# Designing an antibody Fv against an actinomycete ribonuclease H family protein

The target is a ribonuclease H family protein from Actinomycetes, possibly a single domain of it. The binder is an antibody Fv, numbered sequentially along each chain.

Target: MIIVSTDGSCLRNPGGAIGWAWVNHHGPSASGGAGTGTNQIAELRAVLEAILAHPGSEPLLIESDSQYAIKCASEWISGWRRNGWRTSTGGAVRNVEIIKQIDRAINTRPGPVRFRWVRGHVGNYFNEQADT

Starting design: VH: EVKLEESGGGLVQPGGSMKLSCVASGFDLNDQSINWVRQSPEKGLEWVAEILVDDDEDVTYYAESVKGRFTISSDKSKRSVYLQMNNLRAEDTGIYFCSLSIDDMGYWGQGTLVTVSS VL: QAVVTQESALTTSPGETVTLTCRSSTGAVAAGNYANWVQEKPDHLFTGLIGGTDIRAPGVPARFSGSLIGDKAALTITGAQTDDEAIYFCALNIDLRRVFGGGTKLTVL

The two are predicted to dock like this:
């Protein structure tokens, strides 16, 4: 099993520059910028980049301290797909463009992808790696 | 210590309005999911609404039975979540709880009673 | 109009292992249904036990465990105690909605 921690941030949220990072627990890591946006988009982008960077058939566990990112990628995504990417009220899913990319990345990966929310205290390790 | 306290329940006539409050202490409300759940003898436990409180924009969901009549909202500065209930019906009668989804739905308040009766 | 079904009542004895189940009318319960288990004690005292199928809430004793068994979610109490006598509810995420079961009254004699 591959375990990867993710983090995203937005300078002067909303509308500022966004950054993303992931750290593989066995050593590899990456980070980048992604233009301007929101904290929500930055967190989702970090999840997407982590999945894309870990292709293959081995089970992948993505950790995040963002309840929003975890719920989007796990609890909510299948219901949205079945509903044609509409909320239960018929409105458009917020941030749907990147959420669809996450869905595509999960479904095209040969191995399974799972998600785990981690408490903010555990996020200190990841934040230190991402900030350097 | 994590605590949730509901308030604002009482007696109201059908068609009336009421606002419930859930005050959180012992944690930061940002990036936390709060649910309203109600209990009645006729229906047991019934999920009502959810809010994920977020710096960018809160994410909200509603049970079909309350959609269009109830509004869930937050005020992070007061560590509070609200349930505005409009056009109340007899079937909305019950004890209303807020619950916190840290890891799971581990923390619940004491409940506040709403009675809709003419 | 999904319906979540639980046993209405179960009886066990101190020290025994008992399993409560949670079935969905829409199909087999899977990880994507995010089964939650909640305990109710007298005067409407609710405590969350298990979320995300198998994750214990902070402070919940290890004798409580969650799983998927066949097409159902399950709550297992290994070594039941007399103060485990309560009503146990499950909730499943179905189509962006949370759906509660009717609750199982557990008696410990």

The site centers on a helical surface running from Gln67 to Asn83 of the target, flanked by Gln40, loop residue Arg94, and strand residues Arg114 and Trp117. All structures and effects here come from a prediction model, with no binding measured. Each round mutates the parent, meaning the best design so far.

## 1. Heavy D31N, E57D and D103Y

Heavy D31N, E57D and D103Y together are expected to reduce affinity. In CDR-H1, Asp31 packs on target Ser66 and Gln67 and hydrogen bonds to the backbone of Gln67 and Tyr68, whereas Asn31 only grazes the surface. Heavy Asp57 keeps the salt bridge to target Arg94, and heavy Tyr103 adds contacts with target Ile70 and Ser74. The lost backbone bonds are the likeliest cost, and the parent stays.

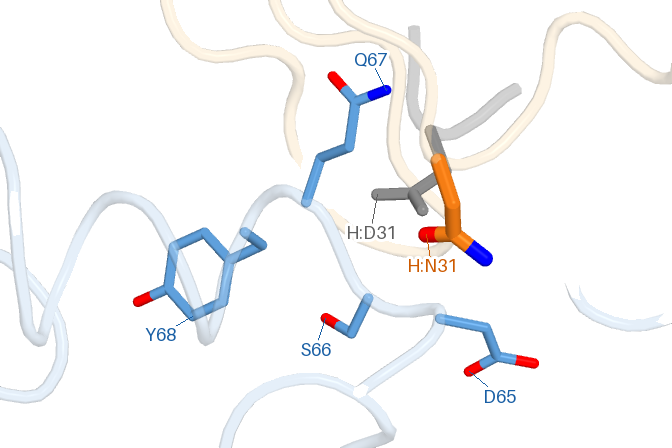
Heavy D31N beside target Ser66, Gln67 and Tyr68, with the old side chain gray, the new one orange and the target blue. These views use one predicted model apiece and draw its polar contacts as dashes; the text follows the consensus of the predictions, so the two can differ.

## 2. Heavy L52I and I102Y, light D95N

With heavy L52I, heavy I102Y and light D95N, predicted binding is much weaker, and the model cannot place the Fv reliably. In the parent, heavy Leu52 rests against target Gln67, Tyr68, Lys71 and Trp76, heavy Ile102 lies on target Trp117, and light Asp95 pairs with target Arg82. Altered branching, added bulk or the lost charge could each be responsible. None is kept.

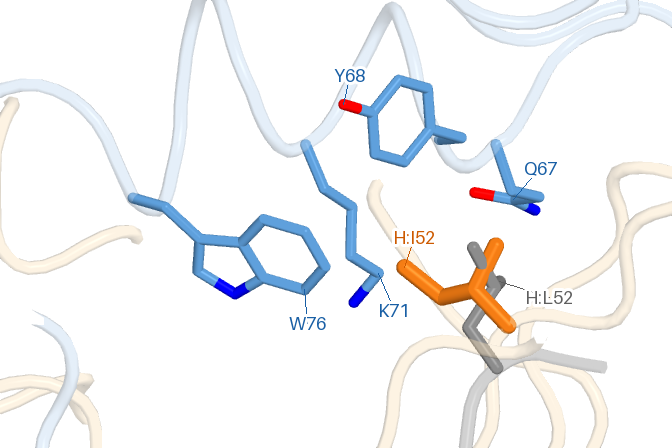
Heavy L52I with target Gln67, Tyr68, Lys71 and Trp76.

## 3. Heavy D31L, D54F and E57D

The set of heavy D31L, D54F and E57D is predicted to be severely damaging and is dropped. No dependable complex emerges to inspect. Leucine cannot reproduce the side-chain hydrogen bonds of heavy Asp31, nor phenylalanine the bond from heavy Asp54 to target Gln40, so these polar patches may be poorly served by hydrophobic partners.

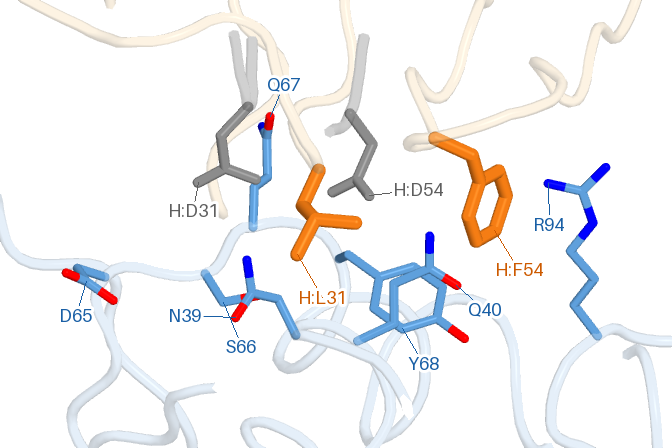
Heavy D31L and D54F near target Gln40, Ser66, Gln67 and Tyr68.

## 4. Heavy D54S, I102L and D103H

Heavy D54S, I102L and D103H are expected to enhance affinity, and this design becomes the parent. Ser54 preserves the hydrogen bond to target Gln40 with a smaller, neutral group. In CDR-H3, both old residues pack on target Trp117; Leu102 instead lies against target Lys71 and Glu75, while His103 hardly makes contact. Removing two carboxylates from acid-rich loops may help, but the individual contributions cannot be separated.

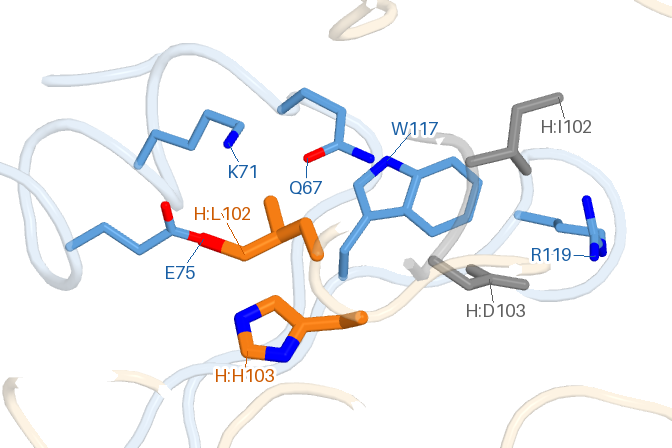
Heavy I102L and D103H with target Lys71, Glu75 and Trp117.

## 5. Heavy D31V and E57T, light G52P

Combining heavy D31V, heavy E57T and light G52P makes predicted binding far weaker, with no trustworthy placement of the Fv. Valine lacks the carboxylate that binds the target backbone, and threonine cannot form the salt bridge to target Arg94. Proline may also strain CDR-L2, where Gly52 just brushes target Arg114. The parent is retained.

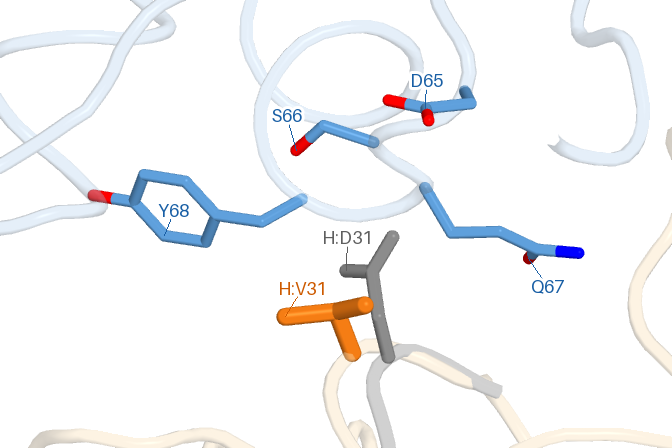
Heavy D31V near target Asp65, Ser66, Gln67 and Tyr68.

## 6. Light L96N

Light L96N is predicted to be tolerated, with no clear gain. Leu96 in CDR-L3 covers target Trp76, Gly79 and Trp80. Asparagine packs only on Trp76 but also hydrogen bonds to its backbone, and heavy Tyr61 gains a bond to target Trp80. The new polar contacts plausibly offset the lost packing. Leucine stays.

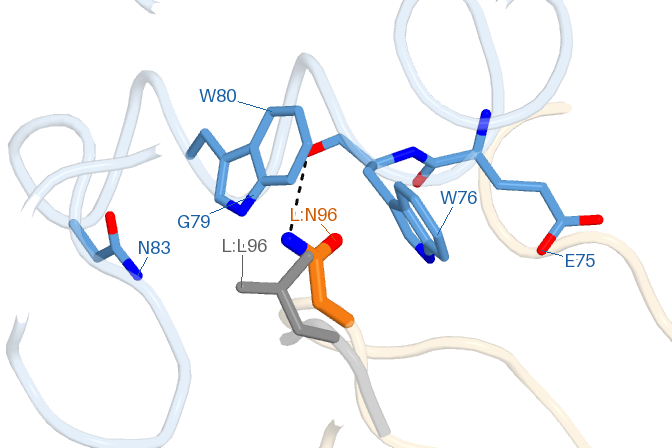
Light L96N against target Trp76, Gly79 and Trp80.

## 7. Heavy S54E and E57K, light L96R

Heavy S54E and E57K with light L96R are expected to reduce affinity sharply. Heavy Glu54 keeps the bond to target Gln40 and pairs with Arg94, but heavy Lys57 loses steady contact, as might be expected of a positive charge facing arginine. Light Arg96 leaves target Trp76 and only skims Gly79 and Trp80. The Fv also shifts, pulling heavy Asp31 out of its packing on target Ser66 and Gln67. All three are discarded.

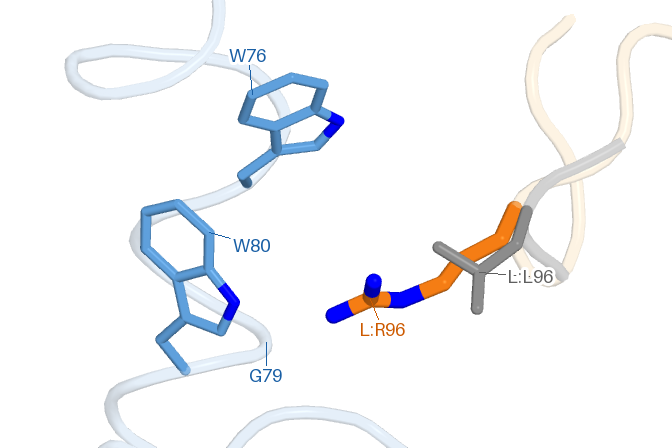
Light L96R near target Trp76, Gly79 and Trp80, with the old binder overlaid on the new pose.

## 8. Light A31D

Predicted binding is essentially unchanged by light A31D. Ala31 in CDR-L1 has no consistent partner, while aspartate forms a salt bridge with target Arg114. Elsewhere, small packing contacts come and go. An exposed ion pair may barely repay the cost of shedding water, and the parent stands.

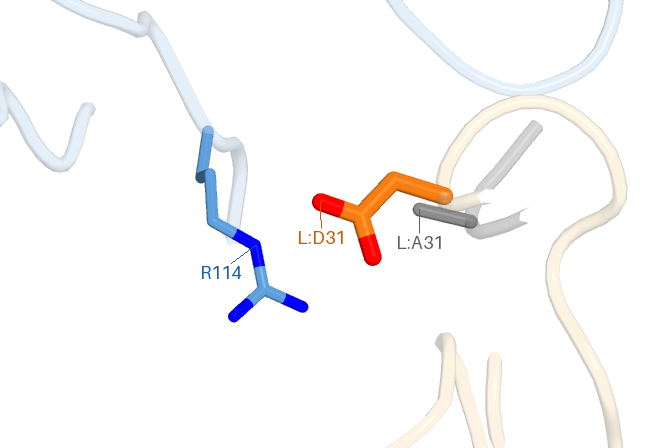
Light A31D and target Arg114.

## 9. Heavy D56E, light A31D and R98K

Heavy D56E plus light A31D and R98K is predicted to be advantageous, giving a new parent. The longer heavy Glu56 trades a hydrogen bond to target Asn13 for one to Thr38, keeps its bond to the Gln40 backbone, and reaches Arg94. Light Lys98 forms a salt bridge with target Glu75 that the parent's arginine lacks, though it remains near the like-charged Lys71.

Light Asp31 again pairs with target Arg114, and heavy Leu102 now packs on target Trp117. Since A31D alone has little effect, the gain probably depends on the other mutations or on the combination.

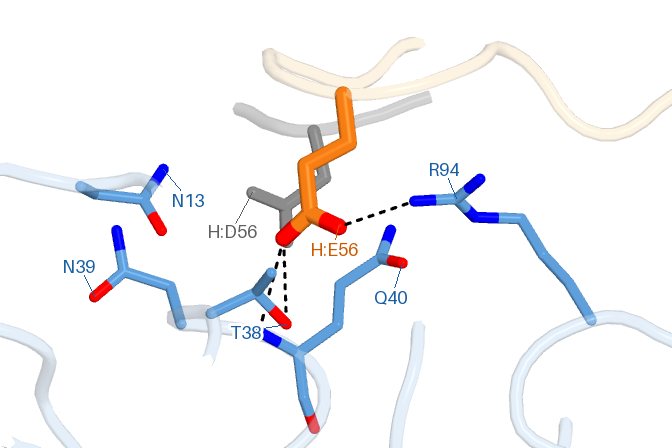
Heavy D56E among target Asn13, Thr38, Gln40 and Arg94.

## 10. Heavy D31I, light G32F and D54Y

For heavy D31I with light G32F and D54Y, predicted binding is much weaker. Heavy Ile31 loses the backbone bonds to target Gln67 and Tyr68. Light Tyr54 replaces a salt bridge to target Arg114 with packing alone, and light Phe32 makes as little contact with target Ser78 as glycine does. The added hydrophobic bulk apparently fails to replace the polar contacts, so the parent stays.

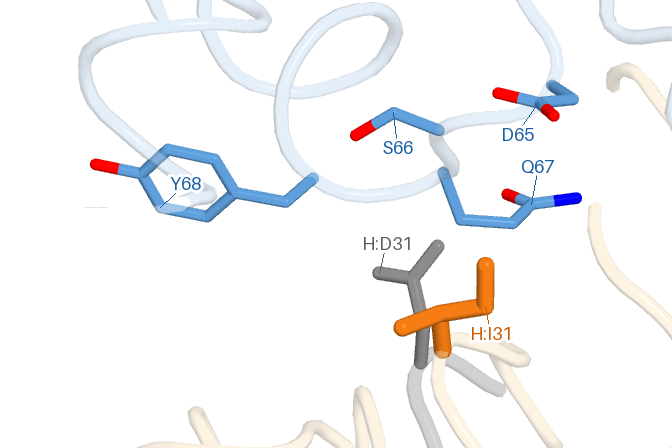
Heavy D31I beside target Asp65, Ser66, Gln67 and Tyr68.

## 11. Heavy Q32I, S33W and D104F

Heavy Q32I, S33W and D104F are predicted to be highly damaging and are not adopted. The model settles on no credible complex. Heavy Ser33 already sits against target Lys71, so tryptophan may not fit. Heavy Gln32 and Asp104 make little or no target contact, but replacing them could disturb the loops.

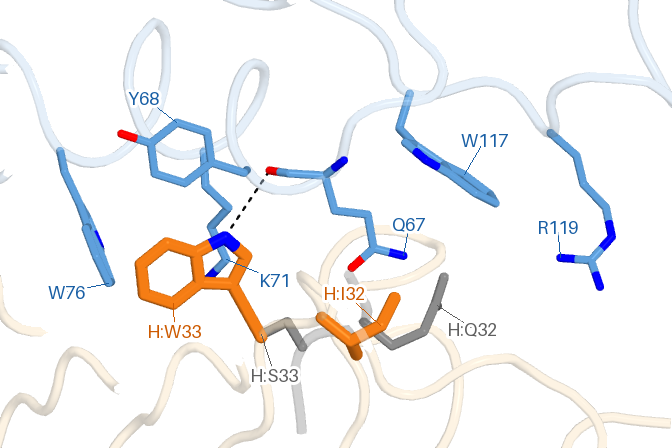
Heavy Q32I and S33W near target Gln67, Lys71 and Trp117.

## 12. Heavy E57D and L102P, light D54N

Affinity is expected to fall with heavy E57D, heavy L102P and light D54N. Heavy Asp57 retains the salt bridge to target Arg94 but not the packing. Heavy Pro102 gives up target Trp117, and neutral light Asn54 loses the ion pair with target Arg114. These losses along the target's strands may explain the decline. The parent is unchanged.

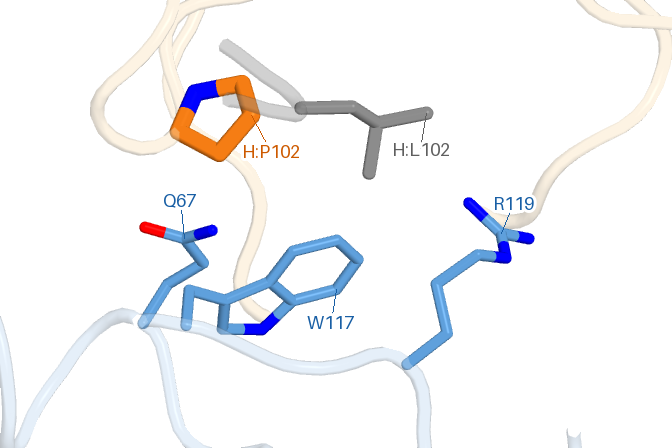
Heavy L102P with target Gln67, Trp117 and Arg119.

## 13. Light Y34K

Light Y34K alone is expected to enhance affinity and is carried forward. Tyr34 in CDR-L1 packs on target Ser74 and Glu75, while lysine touches only Ser74. The contacts do not explain the gain. A positive charge near Glu75 could help, although no salt bridge appears.

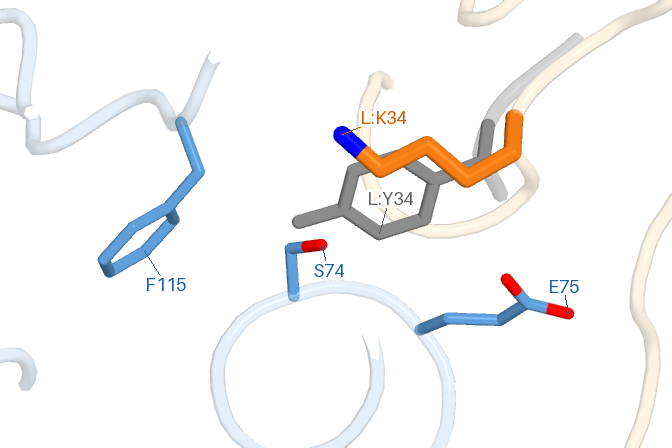
Light Y34K near target Ser74, Glu75 and Phe115.

## 14. Heavy Q32D and E57D, light L96F

Heavy Q32D and E57D with light L96F are predicted to be tolerated, leaving the design about level with the parent. Heavy Asp32 gains a salt bridge to target Arg119, heavy Asp57 holds target Arg94, and light Phe96 covers the same tryptophan patch as leucine. Largely conserved contacts fit the flat result, and the mutations are not kept.

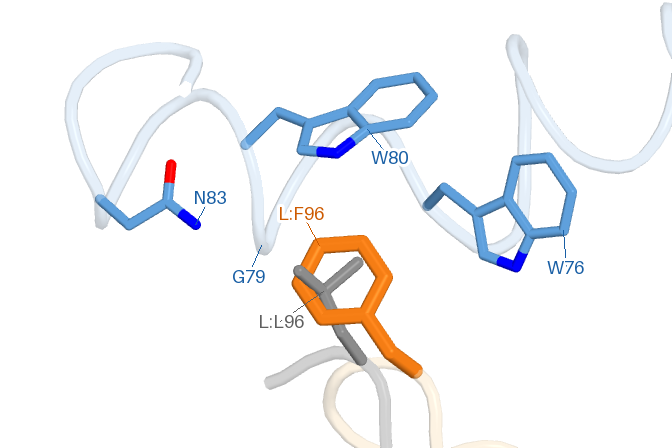
Light L96F against target Trp76, Gly79 and Trp80.

## The resulting design

The best design comes from round 13, and its predicted binding is much stronger than that of the start. It carries heavy D54S, D56E, I102L and D103H, and light A31D, Y34K and R98K.

Final design: VH: EVKLEESGGGLVQPGGSMKLSCVASGFDLNDQSINWVRQSPEKGLEWVAEILVSDEEDVTYYAESVKGRFTISSDKSKRSVYLQMNNLRAEDTGIYFCSLSLHDMGYWGQGTLVTVSS VL: QAVVTQESALTTSPGETVTLTCRSSTGAVADGNKANWVQEKPDHLFTGLIGGTDIRAPGVPARFSGSLIGDKAALTITGAQTDDEAIYFCALNIDLRKVFGGGTKLTVL

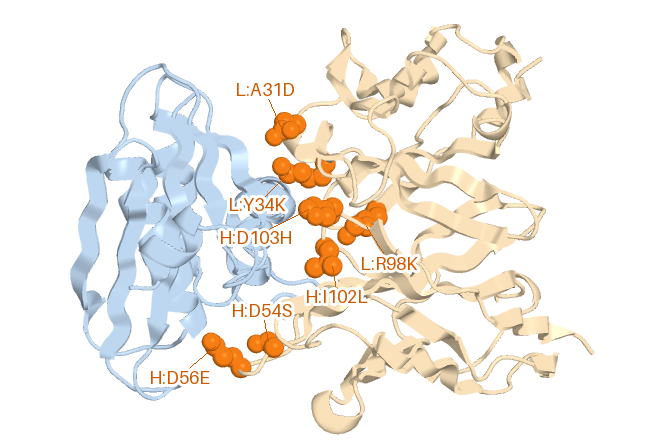
The whole final complex, with the target pale blue, the binder pale orange and the mutated side chains as orange spheres.

## What the predictions favor

The predictions favor acidic side chains around a hydrophobic center. Aspartate at heavy 31 binds the target backbone at Gln67 and Tyr68; every design replacing it fares worse, though always with other mutations present. Heavy Glu56 and Glu57 meet target Arg94, and aspartate can serve at 57. Light Asp31 and Asp54 meet target Arg114, light Asp95 meets Arg82, and heavy Glu50 meets Lys71. A small polar residue at heavy 54 suffices for target Gln40.

At the center, heavy Leu52, Val59 and Tyr61 and light Leu96 cover target Trp76, with asparagine or phenylalanine also tolerated at light 96. Heavy Leu102 covers target Trp117. Lysine is favored over tyrosine at light 34, and light Lys98 pairs with target Glu75.

The combined mutations argue against hydrophobic replacements for bonded carboxylates, a positive charge at heavy 57, bulk at heavy 33, and proline at heavy 102 or light 52. An extra salt bridge does not by itself guarantee stronger predicted binding.